# Substitutions in a minibinder for a peptidyl-prolyl isomerase

The target is a peptidyl-prolyl cis-trans isomerase from leotiomyceta.

Target sequence: MAPKNKGKGKASGKSDTNDDAASSKLKSANSINVRHILCEKHSRKEEALAKLREGVKFDEVAREFSEDKARQGGSLGWKTRGSLHGDFEKVAYELEPSSTSSPKYAEVKTGFGYHIIMVEGRK

Starting binder: MSEEERRELRRMYRRYRREFRRQLREIERYSRANQVPPYMLLIFRRMFREFRRAYRIEDVDAFLDYVDELREAFEAFREYVRSAERRQ

Predicted structure:
């Protein structure tokens, strides 16, 4: 267990030690089961995030706000490594699996808008 | 806005409208063939509609922003298609 650092004003240079925290507890995976909420407009994405913070289930927020796969609660299903859009894939493979009722999620922007991403499984 | 500026905006609009209409038709073809997610068509159509509206109300800043957004969206579409073709 790494000790907790309370350093204030600690200036760190370039972070080439980068991947110490990257997916440190995740097993390597070749496929992930992915959901996302896609919103073209930033304001709509912020509304979706507000609902998630209120505890509304991820798939329910997707049904209300997502501009992709809304009727499937945002589900993209199982996707093999290499089959997703670049930044989306990078973010998704770093996520711990979680459930729609207690989601762990991250954001990414693409040319089609703002994505909120969660992963339900890895294999 | 001066008459000269309106004339230049009109020329620019007609050029971009032609470009984005071709792109929209391409996305429509892929969408009808189920080769891209439906949101690509829906969002590109919305952006194109707003681009035209921005021109109609002479909102030059919004117009230029939508030009950039449409270009970014089309590039993302192309990358998706290119990636999918490599998987076949």
């Amino acid at each position: 267990m790494a000790p907790k650092n309370k350093g204030k004003g600690k200036a760190s240079g370039k972070s080439d030690t980068n991947d110490d925290a990257a997916s440190s507890k995740l097993k390597s995976a070749n496929s992930i089961n992915v959901r996302h909420i896609l919103c073209e407009k930033h304001s709509r994405k912020e509304e979706a995030l507000a609902k998630l913070r209120e505890g509304v289930k991820f798939d329910e927020v997707a049904r209300e706000f997502s501009e992709d796969k809304a009727r499937q609660g945002g589900s993209l299903g199982w996707k093999t490594r290499g089959s997703l859009h670049g930044d989306f894939e990078k973010v998704a493979y770093e996520l711990e699996p979680s459930s729609t009722s207690s989601p762990k999620y991250a954001e990414v922007k693409t040319g089609f808008g703002y994505h909120i991403i969660m992963v339900e499984g890895r294999k | 806005m001066s008459e000269e500026e309106r004339r230049e905006l009109r020329r620019m609009y007609r050029r971009y409208r032609r470009e984005f209409r071709r792109q929209l038709r391409e996305i429509e073809r892929y969408s009808r063939a189920n080769q891209v997610p439906p949101y690509m068509l829906l969002i590109f159509r919305r952006m194109f509609r707003e681009f035209r509206r921005a021109y109609r109300i002479e909102d030059v800043d919004a117009f230029l922003d939508y030009v950039d957004e449409l270009r970014e969206a089309f590039e993302a579409f192309r990358e998706y298609v290119r990636s999918a073709e490599r998987r076949q």

Every structure and outcome here is a computed view of the interface, not a laboratory measurement.

## Methionine 40 to isoleucine

Isoleucine at binder position 40 gives a far poorer predicted binder than the starting design, the first baseline. Met40, on helix 2, rests against target Phe112, whereas the variant cannot be placed reliably. A rigid, branched side chain may fit this ring less well than flexible methionine.

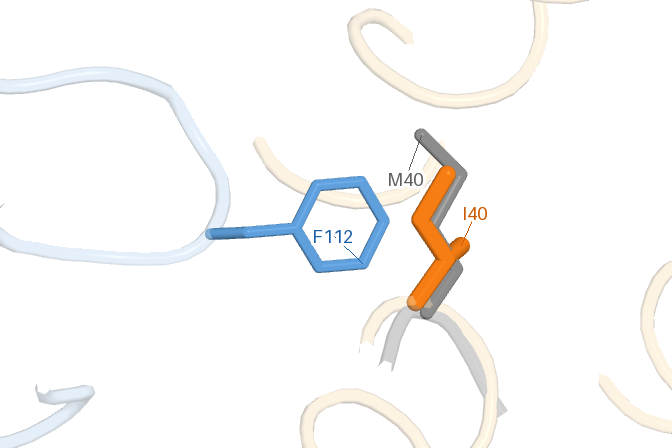
Methionine 40 (gray) to isoleucine (orange), overlaid on the baseline pose beside target Phe112 (blue). The close-ups each come from a single predicted structure, whose polar contacts are dashed; some don't hold up in repeat predictions, and the text doesn't count them.

## Arginine 87 to lysine

With lysine here, the design performs about the same in silico, and the baseline stands. This helix 3 position moves from target Ser83 to Gly82, while binder Tyr80 gains contact with target His85. The charge is conserved, and the rearrangement brings no evident advantage.

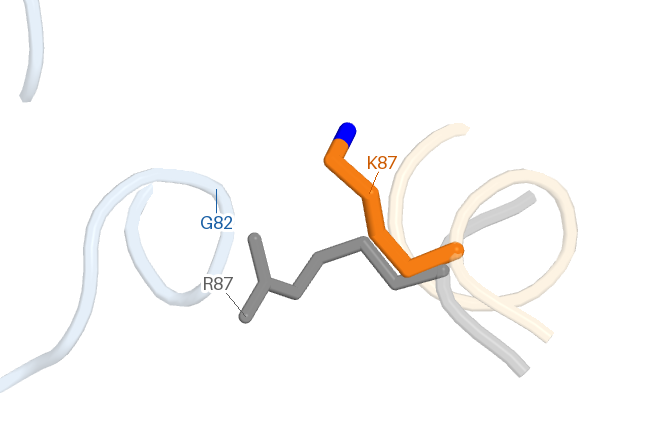
Arginine 87 to lysine, beside target Gly82.

## Tyrosine 39 to arginine and methionine 40 to isoleucine

This pair greatly underperforms in silico. Binder Tyr39 normally lies against target Leu38, Asp68 and Phe112, but no dependable complex emerges for the variant. The substitution at 40 is damaging alone, so the arginine's effect is unknown.

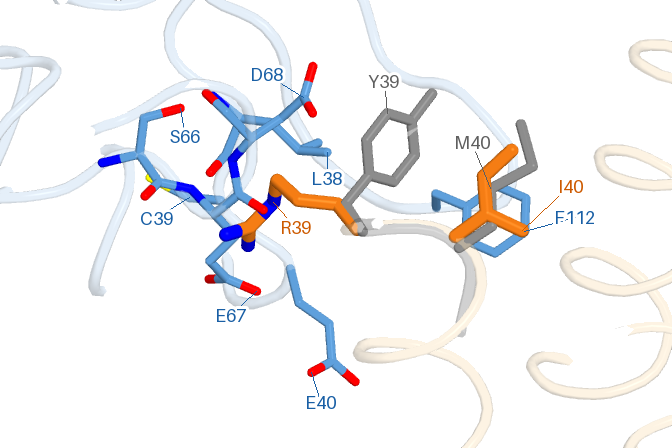
Tyrosine 39 to arginine and methionine 40 to isoleucine, overlaid near target Leu38, Asp68 and Phe112.

## Alanine 73 to phenylalanine and alanine 76 to threonine

Replacing both alanines yields a much poorer predicted binder. In the baseline they sit on helix 3 against target Phe112; with larger side chains, docking becomes uncertain. Crowding of that ring is plausible, though neither substitution is isolated.

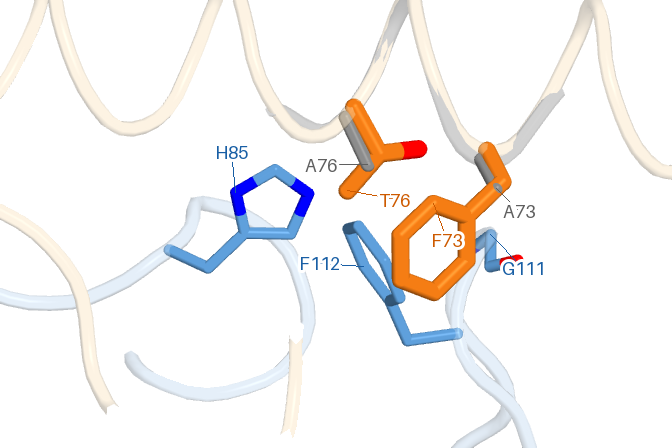
Alanine 73 to phenylalanine and alanine 76 to threonine, overlaid near target His85, Gly111 and Phe112.

## Arginine 53 to glutamate, alanine 73 to phenylalanine and alanine 76 to glutamate

In silico, this design falls far below the baseline. Binder Arg53 has no consistent target partner, while both alanines touch target Phe112. The variant has no trustworthy placement, and suspicion falls on the recurring phenylalanine at 73, without proof.

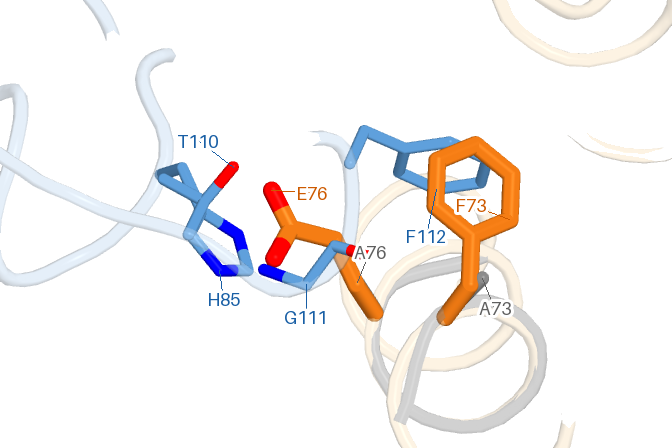
Alanine 73 to phenylalanine and alanine 76 to glutamate, overlaid near target His85, Thr110 and Phe112.

## Arginine 15 to glutamate and arginine 87 to serine

Together these substitutions make a better predicted binder, which becomes the baseline. Position 15, on helix 1, makes no lasting target contact with either side chain. Binder Ser87 meets target Gly82 instead of Ser83, and binder Tyr80 reaches target His85. Lysine 87 produces the same shifts without benefit, so these contacts alone do not explain the gain.

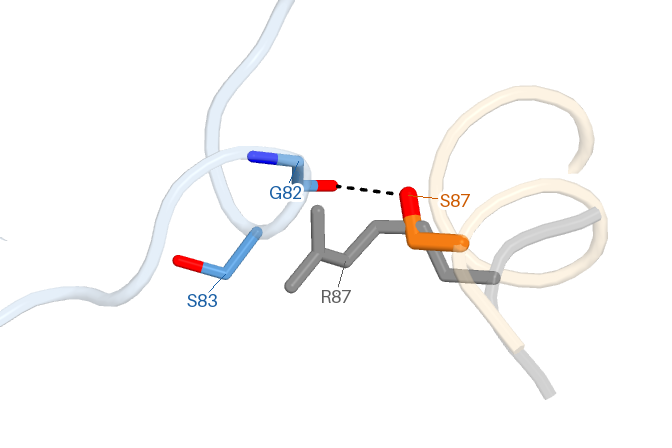
Arginine 87 to serine, beside target Gly82 and Ser83.

## Serine 87 to arginine

Restoring arginine underperforms in silico, so serine stays. Arg87 touches target Ser83 and hydrogen-bonds to its backbone, but binder Tyr66 loses its hydrogen bond to target Lys41. Because binder Glu15 is retained, the comparison shows that serine itself contributes to the preceding gain.

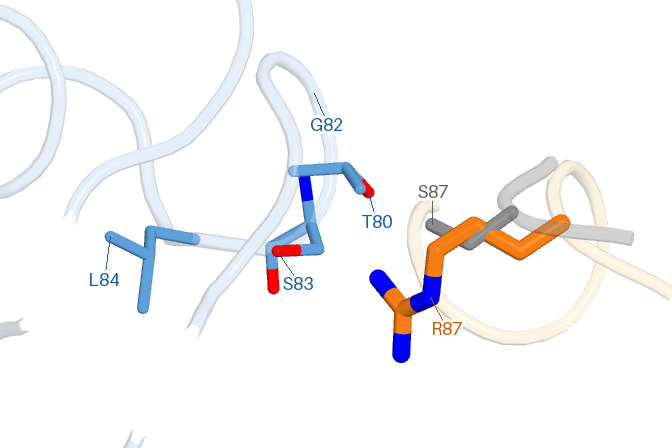
Serine 87 to arginine, beside target Gly82, Ser83 and Leu84.

## Tyrosine 39 to lysine and phenylalanine 77 to valine

A far poorer predicted binder results from removing these aromatic residues. Both rings contact target Phe112, from helices 2 and 3 respectively, and without them no convincing complex forms. Lysine and valine probably leave that hydrophobic side chain less well covered.

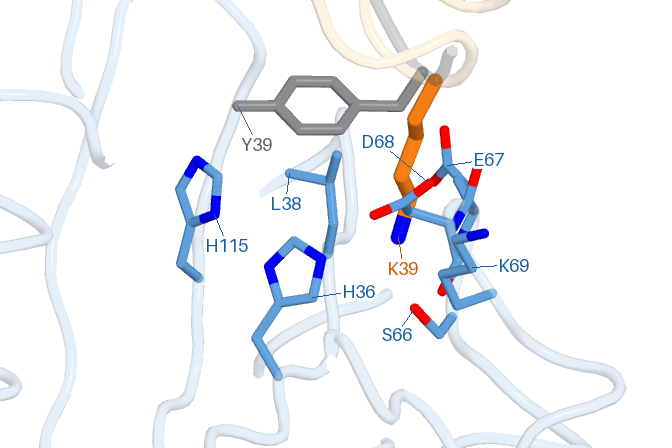
Tyrosine 39 to lysine, overlaid near target Leu38, Asp68 and His115.

## Alanine 76 to serine

Serine at 76 outperforms alanine in silico and joins the baseline. It keeps the contact with target Phe112 and adds a hydrogen bond to the backbone of target Gly111. Its hydroxyl apparently finds a polar partner while adding little bulk.

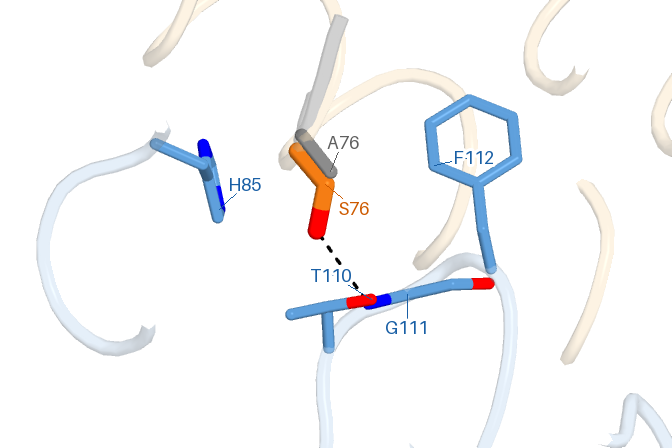
Alanine 76 to serine, beside target Gly111 and Phe112.

## Tyrosine 39 to glutamate and methionine 47 to lysine

The design with these charges is a much poorer predicted binder. Binder Met47 lies against target Glu40, where lysine might pair favorably, yet the variant's position is unresolved. Glutamate at 39 removes a ring and may repel target Asp68, though the substitutions cannot be judged separately.

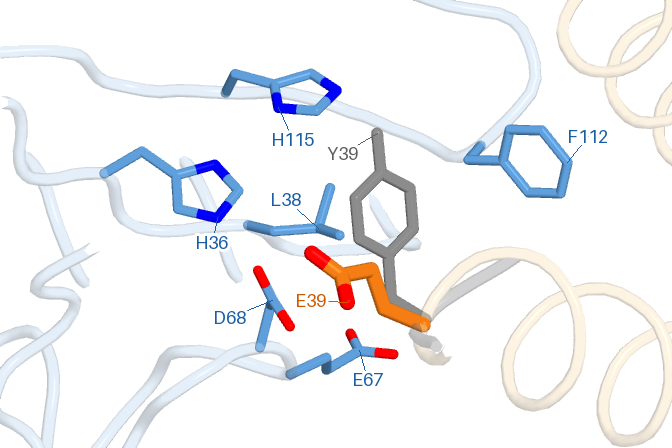
Tyrosine 39 to glutamate, overlaid near target Leu38, Asp68 and Phe112.

## Tyrosine 66 to glutamine and tyrosine 80 to asparagine

Exchanging both tyrosines for amides underperforms severely in silico. Binder Tyr80 covers target Leu84 and His85, whereas asparagine only grazes His85, and position 66 loses its faint contact with target Lys41. Binder Ile43 also leaves target Leu38, and binder Glu72 loses its salt bridge to target Lys109. A new hydrogen bond from binder Ser83 to the backbone of target Leu84 apparently cannot compensate.

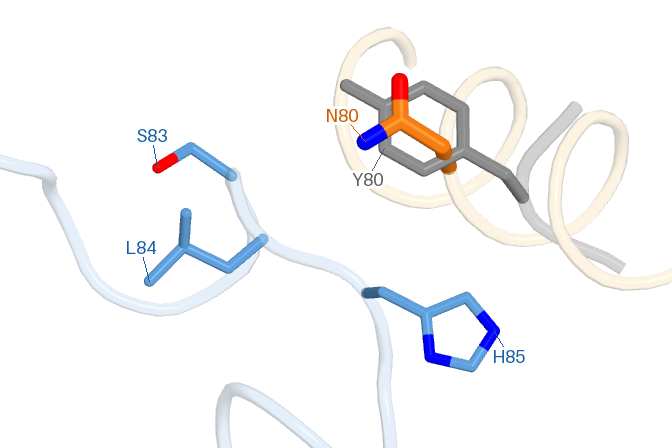
Tyrosine 80 to asparagine, beside target Ser83, Leu84 and His85.

## Leucine 42 to proline, glutamate 69 to leucine and tyrosine 80 to phenylalanine

This combination is a far poorer predicted binder. It removes a like charge near target Glu40 and keeps a ring at 80, but gives no reliable complex. Although binder Leu42 has no regular target contact, proline there could distort helix 2; the other substitutions may also contribute.

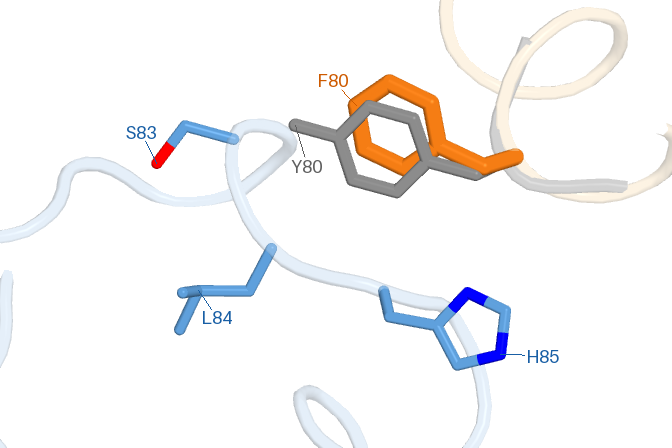
Tyrosine 80 to phenylalanine, overlaid near target Ser83, Leu84 and His85.

## Tyrosine 39 to phenylalanine and serine 76 to glutamate

The pair underperforms by a wide margin in silico. Binder Phe39 keeps tyrosine's partners and adds target His36. Binder Glu76 keeps serine's interactions, touches target Thr110 and hydrogen-bonds to target His85, while binder Ser87 bonds to the backbone of target Gly82. These contacts do not explain the decline; partly burying a charge or losing the tyrosine hydroxyl might.

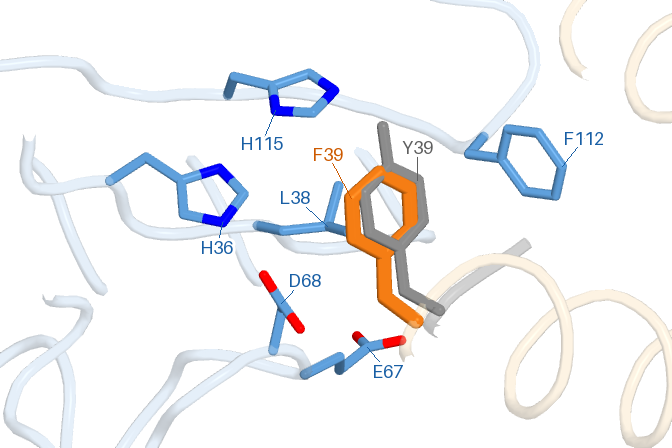
Tyrosine 39 to phenylalanine, beside target His36, Leu38, Asp68 and Phe112.

## Isoleucine 43 to arginine and glutamate 69 to glutamine

With these substitutions, the design is a much poorer predicted binder. Binder Ile43 nestles against target Leu38 and Phe112, a nonpolar patch that probably suits arginine badly. Glutamine at 69 could ease repulsion from target Glu40, but the variant finds no credible docking position.

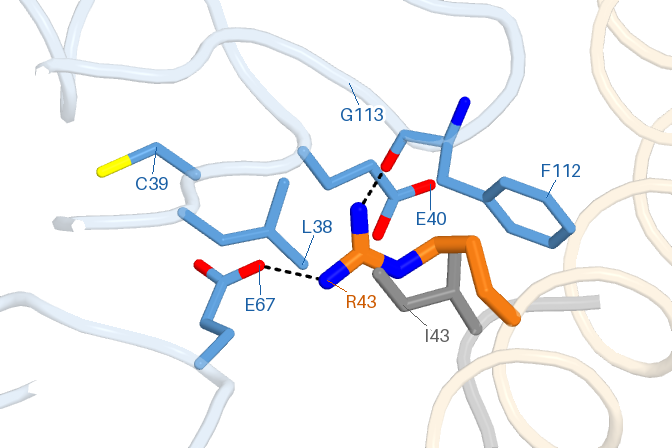
Isoleucine 43 to arginine, beside target Leu38, Glu40 and Phe112.

## Isoleucine 57 to threonine

Threonine at 57 roughly matches the baseline in silico and is not kept. Neither side chain at this helix 2 position consistently reaches the target, which probably explains the tolerance.

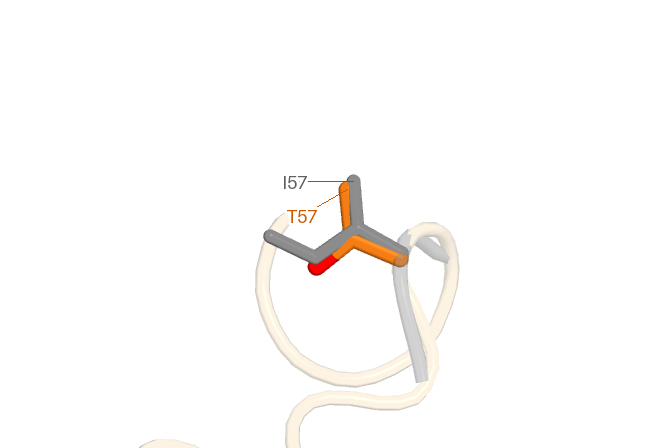
Isoleucine 57 to threonine, with no target residue near enough to draw.

## Alanine 73 to histidine

Histidine at 73 makes a far poorer predicted binder. Alanine sits directly against target Phe112, and this substitution alone leaves the complex ill-defined. Together with the designs carrying phenylalanine here, it suggests there is no room for a ring.

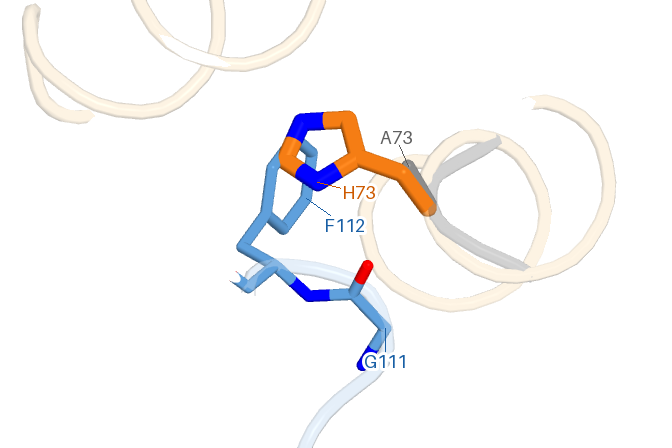
Alanine 73 to histidine, overlaid near target Gly111 and Phe112.

## Leucine 42 to threonine, glutamate 69 to aspartate and arginine 82 to glutamate

This design outperforms the baseline in silico and replaces it. Binder Glu69 lies close to target Glu40, whereas the shorter aspartate just brushes target Gly111, possibly relieving repulsion. Positions 42 and 82 lack persistent target contacts before and after, but no substitution can be credited alone.

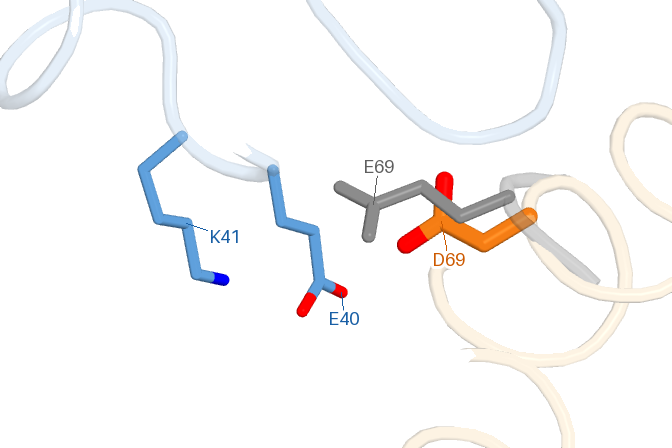
Glutamate 69 to aspartate, beside target Glu40 and Lys41.

## The resulting design

The last design is the best overall, a far better predicted binder than the start, with a confidently modelled interface. Its new residues are Glu15, Thr42, Asp69, Ser76, Glu82 and Ser87.

Final binder: MSEEERRELRRMYREYRREFRRQLREIERYSRANQVPPYMLTIFRRMFREFRRAYRIEDVDAFLDYVDDLREAFESFREYVESAERSQ

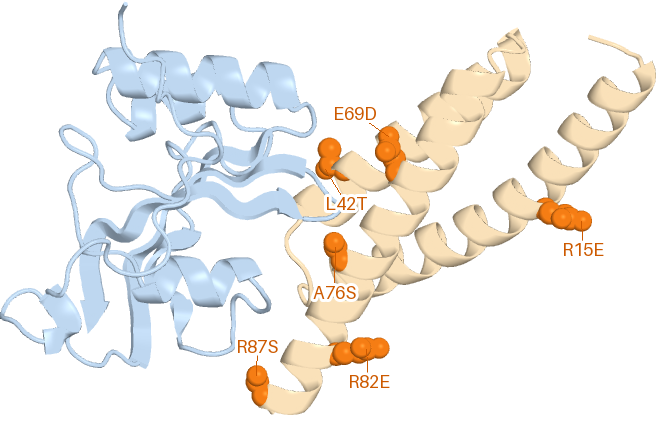
The final complex, with the target pale blue, the binder pale orange and the substituted side chains as orange spheres.

## What the target wants

The predictions favor a binder that surrounds target Phe112 with aromatic Tyr39 and Phe77, flexible Met40, nonpolar Ile43 and small Ala73. At 76 they prefer serine, which also bonds to the backbone of target Gly111. Single substitutions support the choices at 40, 73 and 76; the others rest on contacts and combined changes.

Around this core, the favored design sets Tyr80 against target His85, with a hydrogen bond to the backbone of target Ser83. Salt bridges join binder Arg46 to target Glu40 and Glu67, and binder Glu72 to target Lys109, although neither binder position is varied. Serine is preferred to arginine at 87, and aspartate may suit 69.

The predictions argue against isoleucine at 40 and rings at 73. More tentatively, they disfavor charges at 39, 43 and 76, loss of the rings at 77 and 80, and proline within helix 2. Additional contacts alone do not ensure a better predicted binder.